A tyrosine on a loop, flanked by glutamates and lysines, marks this site on the bacterial RQC P-site tRNA stabilizing factor. The binder is an antibody Fv. All structures and outcomes here are computed, and no binding label has been checked by experiment.

Target: MRLDKYLKVSRLIKRRPVANEACDAGRITVNGKVAKASLNVKVGDVIEITFGDKKVKVEVLSIEETYKKEEAKELYKVL

Starting design: VH: EVKLVESGGGLVKPGGSLKLSCTASGITLSNHYLSWVRQIPEKRLEWVASISITGSISYPDSVKGRFTISRDNVRNILYLQMSSLRSEDTALYYCARGRELNYWGQGTLVTVSS VL: DIVMTQAAFSNPVTLGTSASISCRSTKSLLDDEGDTFLYWYLQKPGQSPQLLIYQGSELASGVPDRFSSSGSGTDFTLRISRVEAEDVGVYYCAQRLNSPRTFGGGTKLEIK

Predicted starting complex, target first:
Amino acid sequence: MRLDKYLKVSRLIKRRPVANEACDAGRITVNGKVAKASLNVKVGDVIEITFGDKKVKVEVLSIEETYKKEEAKELYKVL
Amino acid sequence: EVKLVESGGGLVKPGGSLKLSCTASGITLSNHYLSWVRQIPEKRLEWVASISITGSISYPDSVKGRFTISRDNVRNILYLQMSSLRSEDTALYYCARGRELNYWGQGTLVTVSS
Amino acid sequence: DIVMTQAAFSNPVTLGTSASISCRSTKSLLDDEGDTFLYWYLQKPGQSPQLLIYQGSELASGVPDRFSSSGSGTDFTLRISRVEAEDVGVYYCAQRLNSPRTFGGGTKLEIK
Repeated sequence: MRLDKYLKVSRLIKRRPVANEACDAGRITVNGKVAKASLNVKVGDVIEITFGDKKVKVEVLSIEETYKKEEAKELYKVL
Repeated sequence: EVKLVESGGGLVKPGGSLKLSCTASGITLSNHYLSWVRQIPEKRLEWVASISITGSISYPDSVKGRFTISRDNVRNILYLQMSSLRSEDTALYYCARGRELNYWGQGTLVTVSS
Repeated sequence: DIVMTQAAFSNPVTLGTSASISCRSTKSLLDDEGDTFLYWYLQKPGQSPQLLIYQGSELASGVPDRFSSSGSGTDFTLRISRVEAEDVGVYYCAQRLNSPRTFGGGTKLEIK
């Protein structure tokens, strides 16, 4: 699954264009490296997202597609 | 290649118990939503248990209190413990992957008869 | 519980022509975000069910595009263009908008 899609599906970033912009701005790392929106996300990857002055760090638990808000939180755990 | 293989079905008397297993290869079960679905002889499909990625469990009222779903993440096996079995529990029992049920095993037959 | 209703048999079809299978739900399957929680499964003779359509109209992986699903919040139609011999089986609609997830009784596709 592409990183920009994963960020949207997991609801870590609500809209895919915003996820793309965050990747282009270098605000997203995967396993410690700045990642492009096209990166293929795998279970076990560690994603760090910079939201202005805040950082959110998560581990990918699943890449299943979700369609309900309550299901999206099962795709990752906050580190 | 993904494989889900159910086992543990058989003939059991009413009031009896049976434990079904679903053995998985080619996938890690703890990374997926998992379900048991049964097929009653008249072609009907009925969902009977699910366990989420984080371990949340759900059942329909028809089996609640009698059936227990569990998962062994080390052995990569899904279980269904059935107790207080009734004739209406006679069915082919499938394990299935994902919230969309996008992959099914071949099923294991449970017959409840005196 | 949301009840899913299907006719037990379709009208028999000639190979190479189109078939339609209807499904009705007792409640709208459309959620407040615009997603439709309708599913179609095919069970071929002697086989397990397989997913054909999910989330209203999305094709499952490996399913040919001659399969499609359309409908409103309570009335749905699976369409099969250019029916092939391998399409014989029982077609089930299902919902997971509300727990418990429920299935229709299945519609058997018959070839003339």

Numbering runs sequentially along each chain and follows no antibody scheme. Binder residues are marked heavy or light, and all others belong to the target. At the start, the heavy chain meets Val43, Ser62, Glu64, Glu71 and Glu74, while the light chain meets Arg11, Tyr67, Lys68 and Glu71. Each mutant is built on and compared with the working design, the best so far.

## Mutant 1: light D35E

Light D35E is predicted to be helpful and enters the working design. Both aspartate and glutamate only graze Tyr67 from this CDR-L1 position. The change keeps the charge and adds reach, but the contacts do not explain the gain.

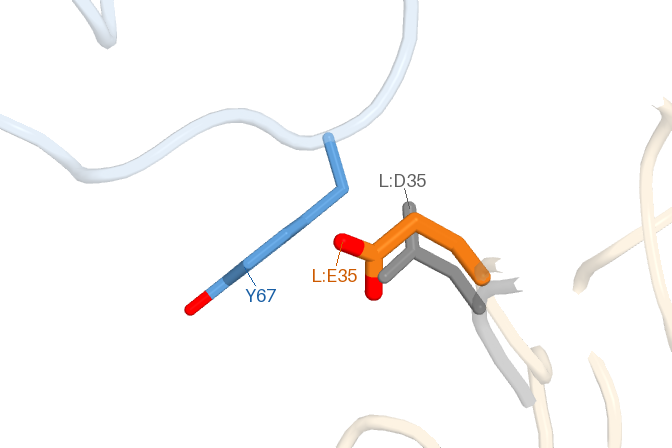
Light D35E beside target Tyr67, with the old side chain gray, the new one orange and target residues blue. Here and below, any dashes link polar atoms that lie close in one sampled model; the discussion ignores those that don't recur across predictions.

## Mutant 2: light F37Y

Light F37Y is computed to be unfavorable. The CDR-L1 phenylalanine rests against both Tyr67 and Lys68, whereas tyrosine keeps only Lys68. The added hydroxyl may shift the ring away from Tyr67, and it finds no hydrogen bond on the target in return.

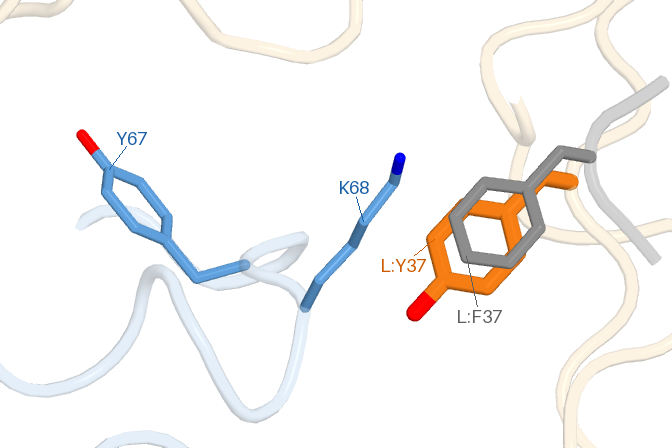
Light F37Y with target Tyr67 and Lys68.

## Mutant 3: heavy S56A

Heavy S56A is predicted to be harmless, but is not kept. Serine and alanine alike sit at the fringe of Glu74, so this CDR-H2 hydroxyl seems to contribute little.

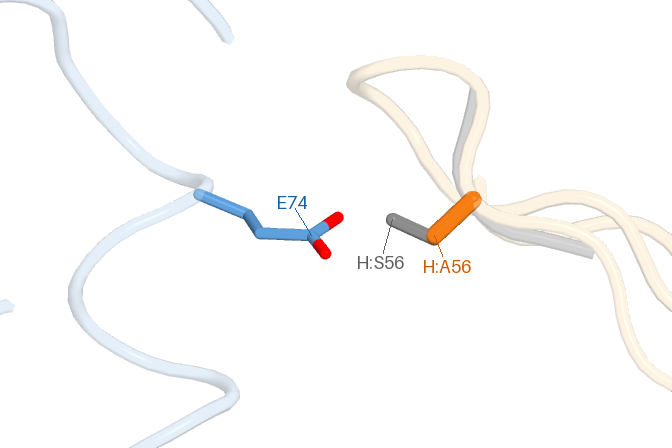
Heavy S56A near target Glu74.

## Mutant 4: heavy S52V

Heavy S52V brings a large predicted loss. The CDR-H2 serine hydrogen-bonds to Glu74, which valine can only lean against. Heavy Ile53 and Thr54 also lose their hydrogen bonds to Glu74, suggesting that the small hydroxyl side chain helps seat the whole loop. Heavy Arg99 gains a salt bridge to Glu64 and packing with Thr66, but these do not compensate.

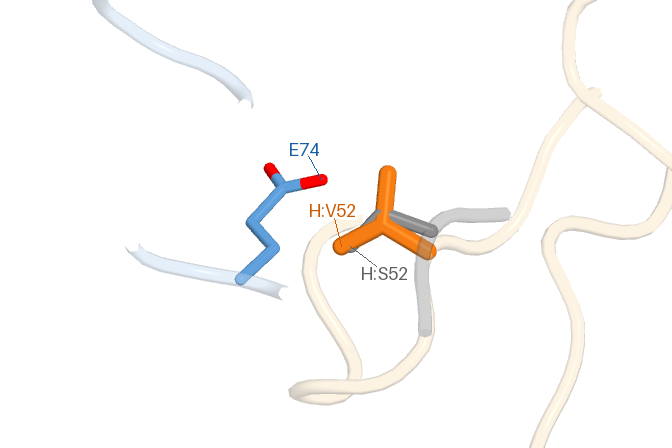
Heavy S52V with target Glu74.

## Mutant 5: heavy E100L

Heavy E100L is predicted to be harmful. Glutamate and leucine both lie against Tyr67 from CDR-H3, so the contacts offer no clear cause. A branched, nonpolar side chain may suit these polar surroundings poorly.

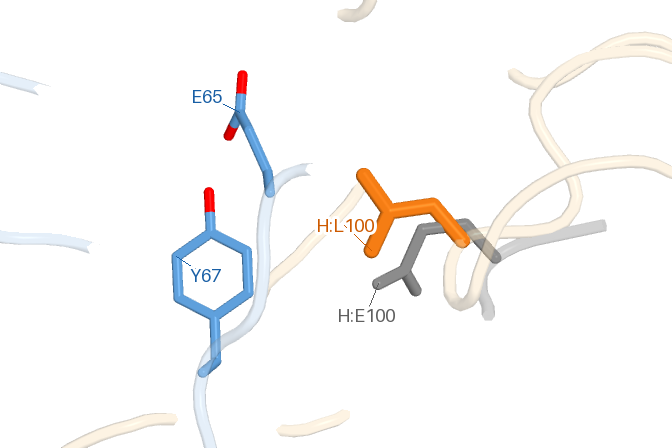
Heavy E100L with target Glu65 and Tyr67.

## Mutant 6: light D31P

Light D31P is computed to be strongly unfavorable. The CDR-L1 aspartate only brushes Tyr67, and proline has no lasting target contact. The larger effects lie elsewhere: light Glu33 loses its salt bridge to Arg11, heavy His32 its packing with Glu64, and heavy Thr54 its backbone hydrogen bond to Glu74. Proline restricts the backbone and lacks an amide hydrogen, so it may reshape the loop and shift how the entire Fv sits.

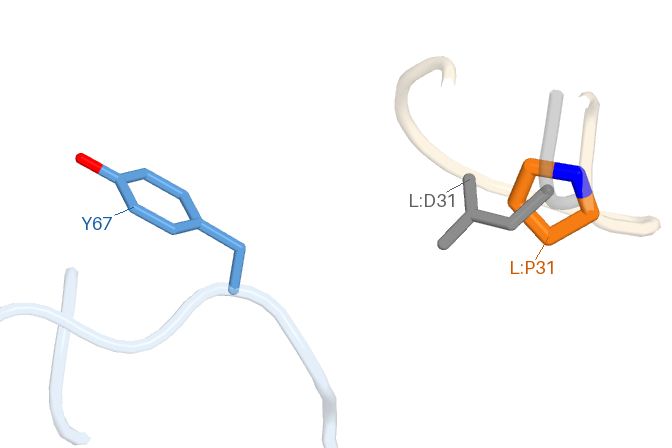
Light D31P near target Tyr67.

## Mutant 7: heavy R99Y

Heavy R99Y gives a predicted gain and is carried forward. The CDR-H3 arginine packs against Glu71 and forms salt bridges with Glu71 and Glu74. Tyrosine gives up the charge pairing but lies across Glu64, Thr66 and Glu71, while light Glu35 now settles against Tyr67. Even among acidic residues, a ring covering their carbon-bearing parts appears to be worth more here than a positive charge.

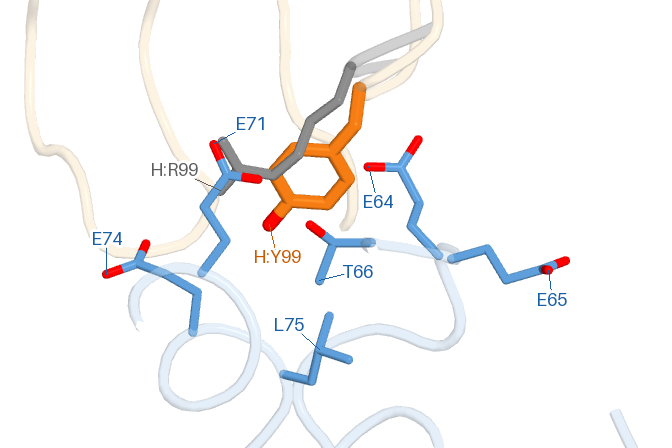
Heavy R99Y with target Glu64, Thr66, Glu71 and Glu74 among the surrounding residues.

## Mutant 8: heavy S56A

Heavy S56A, now alongside heavy Tyr99, is computed to be neutral and is left out. As before, neither side chain does more than skim Glu74.

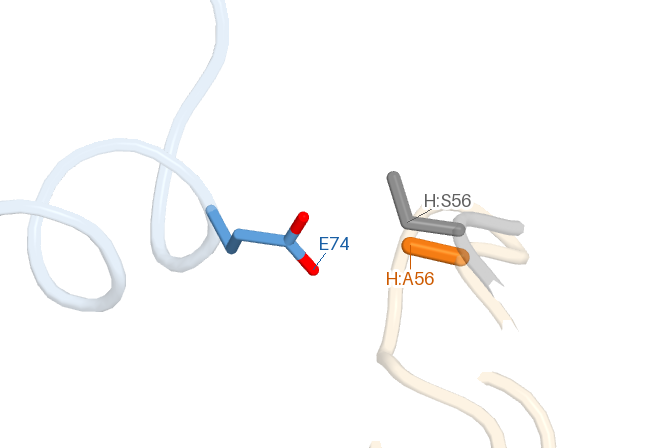
Heavy S56A beside target Glu74.

## Mutant 9: heavy T54K

Heavy T54K is computed to be favorable and joins the working design. Threonine packs against Glu74 and hydrogen-bonds to it through both side chain and backbone. Lysine keeps the packing and the backbone bond, reaches Leu61, and hydrogen-bonds to the backbone of Lys73 and Tyr76. Light Arg96 also gains packing with Lys68. The benefit plausibly comes from a long CDR-H2 side chain delivering its amino group to backbone carbonyls, since no salt bridge with Glu74 appears.

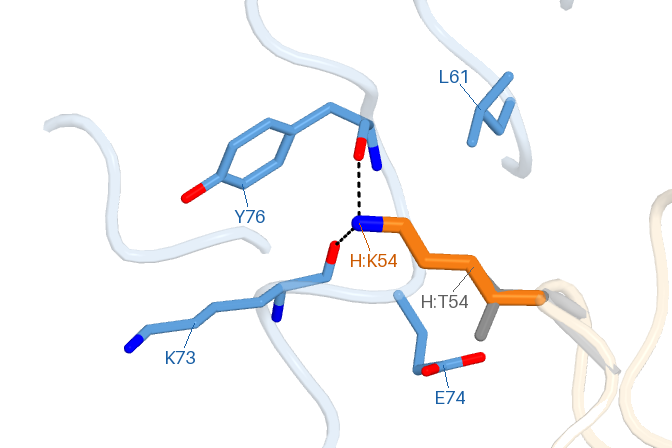
Heavy T54K with target Leu61, Lys73, Glu74 and Tyr76.

## Mutant 10: heavy I53N

With heavy I53N, the result is a predicted loss. The CDR-H2 isoleucine rests on Ser62, and its backbone hydrogen-bonds to Glu74. Asparagine instead packs against Glu74 and bonds to that residue's backbone, leaving Ser62 behind. Heavy Asn31 also loses its hydrogen bond to the Leu61 backbone. The nonpolar bulk of isoleucine probably helps hold this part of the interface together.

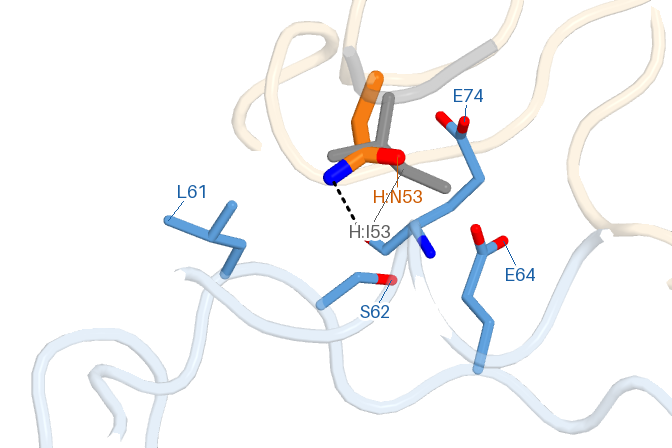
Heavy I53N with target Leu61, Ser62, Glu64 and Glu74.

## Mutant 11: heavy E100K

Heavy E100K is predicted to be harmless and is not adopted. In the current working design, the glutamate has only glancing contact with Glu65, Thr66 and Tyr67. Lysine forms a salt bridge with Glu65, but heavy Gly98 loses its backbone hydrogen bond to Glu64, and the effects may cancel. Either charge seems acceptable here, unlike leucine, though leucine was tried in an earlier background.

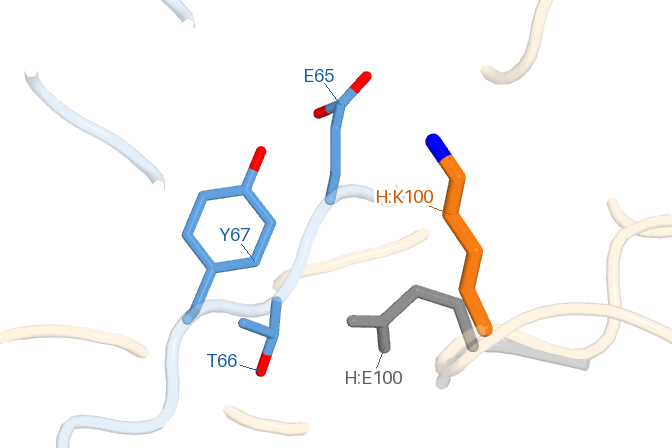
Heavy E100K with target Glu65, Thr66 and Tyr67.

## Mutant 12: heavy G55R

Heavy G55R makes no predicted difference, so glycine stays. Neither residue holds a contact with the target from this CDR-H2 position, and the arginine presumably points into solvent. Heavy Glu100 comes near the like-charged Glu65 without evident cost.

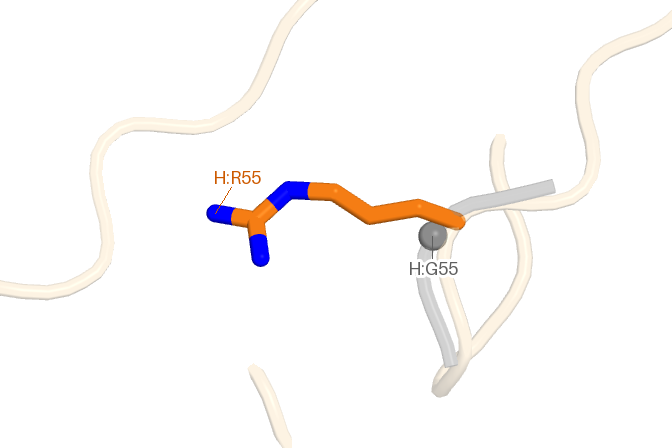
Heavy G55R, with no target residue near enough to draw.

## Mutant 13: light Y54F

Light Y54F is computed to be neutral and is set aside. Either ring at this framework position lies against Tyr67, so the hydroxyl appears dispensable. Light Glu33 gains packing and a salt bridge with Lys69, with no net benefit.

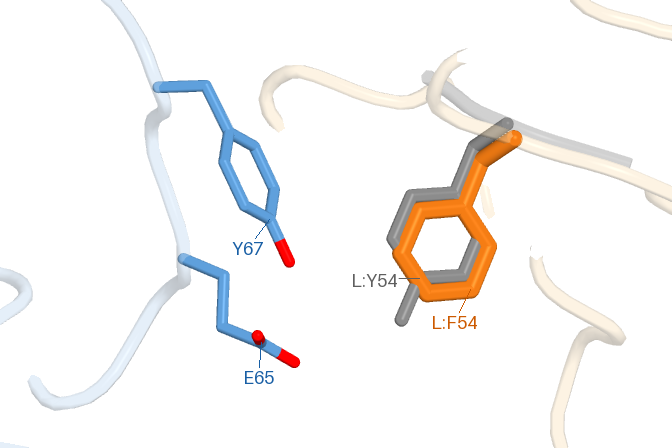
Light Y54F with target Glu65 and Tyr67.

## Mutant 14: light E33D

Light E33D is predicted to be harmless, and glutamate is retained. The shorter aspartate still makes the salt bridge from CDR-L1 to Arg11, suggesting that this pairing tolerates either length.

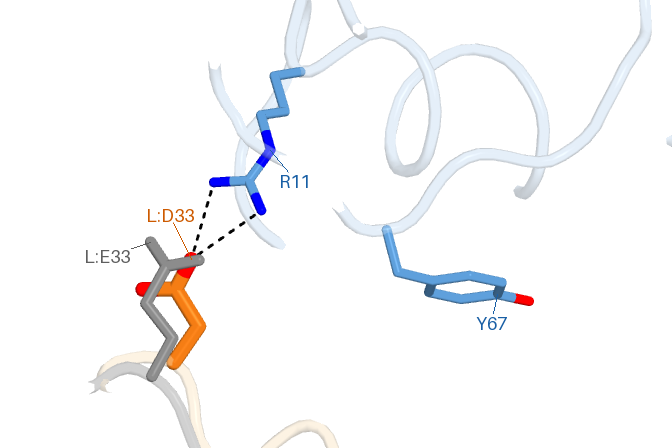
Light E33D with target Arg11 and Tyr67.

## Mutant 15: light L97Y

Light L97Y yields neither a predicted gain nor a loss and is not kept. This CDR-L3 position hydrogen-bonds to Lys68 through its backbone, which tyrosine does just as leucine does. Elsewhere, like charges separate at light Arg96 and Lys68 but approach at heavy Glu100 and Glu65.

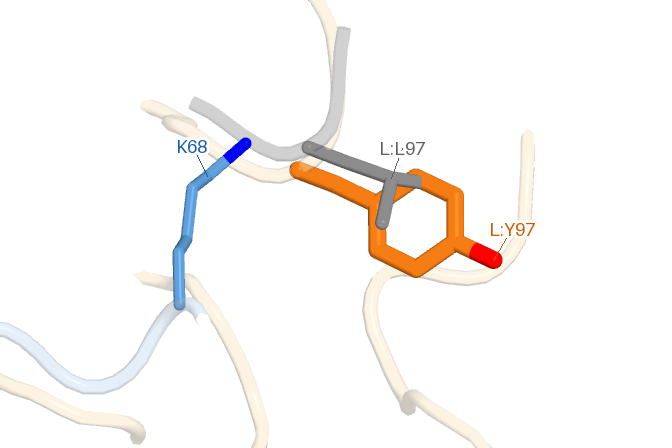
Light L97Y with target Lys68.

## Mutant 16: heavy Y99F

Heavy Y99F is computed to be neutral, so tyrosine remains. Phenylalanine covers Glu64, Thr66 and Glu71 as tyrosine does, and also reaches Leu75. Heavy Ser52 gains packing with Glu74, and light Arg96 no longer has its charge close to Lys68. The similar result suggests that the ring matters at heavy 99 more than the hydroxyl.

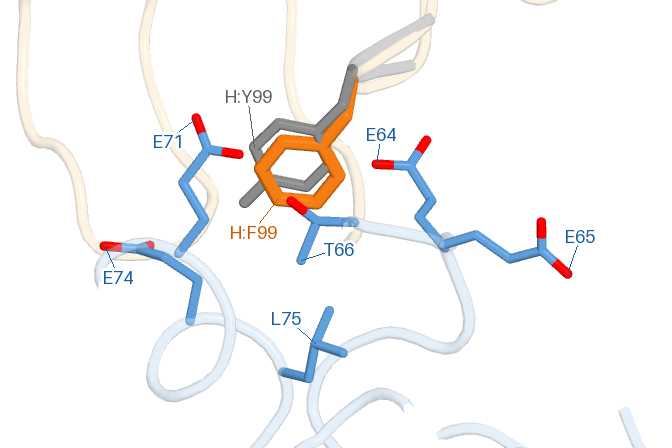
Heavy Y99F with target Glu64, Thr66, Glu71 and Leu75 among the surrounding residues.

## The resulting design and its site

The best design is mutant 9, carrying light D35E and heavy T54K+R99Y. It is computed to be far more favorable than the start, and its interface is predicted with confidence.

Final design: VH: EVKLVESGGGLVKPGGSLKLSCTASGITLSNHYLSWVRQIPEKRLEWVASISIKGSISYPDSVKGRFTISRDNVRNILYLQMSSLRSEDTALYYCARGYELNYWGQGTLVTVSS VL: DIVMTQAAFSNPVTLGTSASISCRSTKSLLDDEGETFLYWYLQKPGQSPQLLIYQGSELASGVPDRFSSSGSGTDFTLRISRVEAEDVGVYYCAQRLNSPRTFGGGTKLEIK

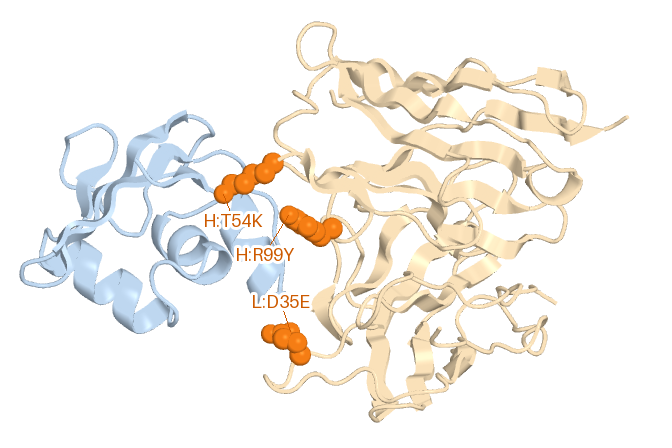
The whole final complex, with the target pale blue, the binder pale orange and side chains that differ from the start as orange spheres.

Around Glu74, the predictions favor a small hydrogen-bonding serine at heavy 52, a nonpolar isoleucine at heavy 53 against Ser62, and a lysine at heavy 54 that reaches the backbone of Lys73 and Tyr76. Over Glu64, Thr66 and Glu71, they favor an aromatic ring at heavy 99. Near Tyr67, they favor phenylalanine at light 37 and glutamate at light 35, and accept either ring tried at light 54. Either acid at light 33 pairs with Arg11.

Heavy Asn31, His32, Tyr33 and Gly98 hydrogen-bond along the stretch from Leu61 to Glu64, and light Arg96 engages Lys68 and Glu71, but these positions remain untested. Heavy 55, heavy 56 and light 97 tolerate the changes tried without improving.

The predictions argue most strongly against valine at heavy 52 and proline at light 31, and also against tyrosine at light 37, asparagine at heavy 53 and leucine at heavy 100. Although the site is highly charged, added salt bridges bring no predicted gain in these mutants, so close packing and well-placed hydrogen bonds look the more promising route.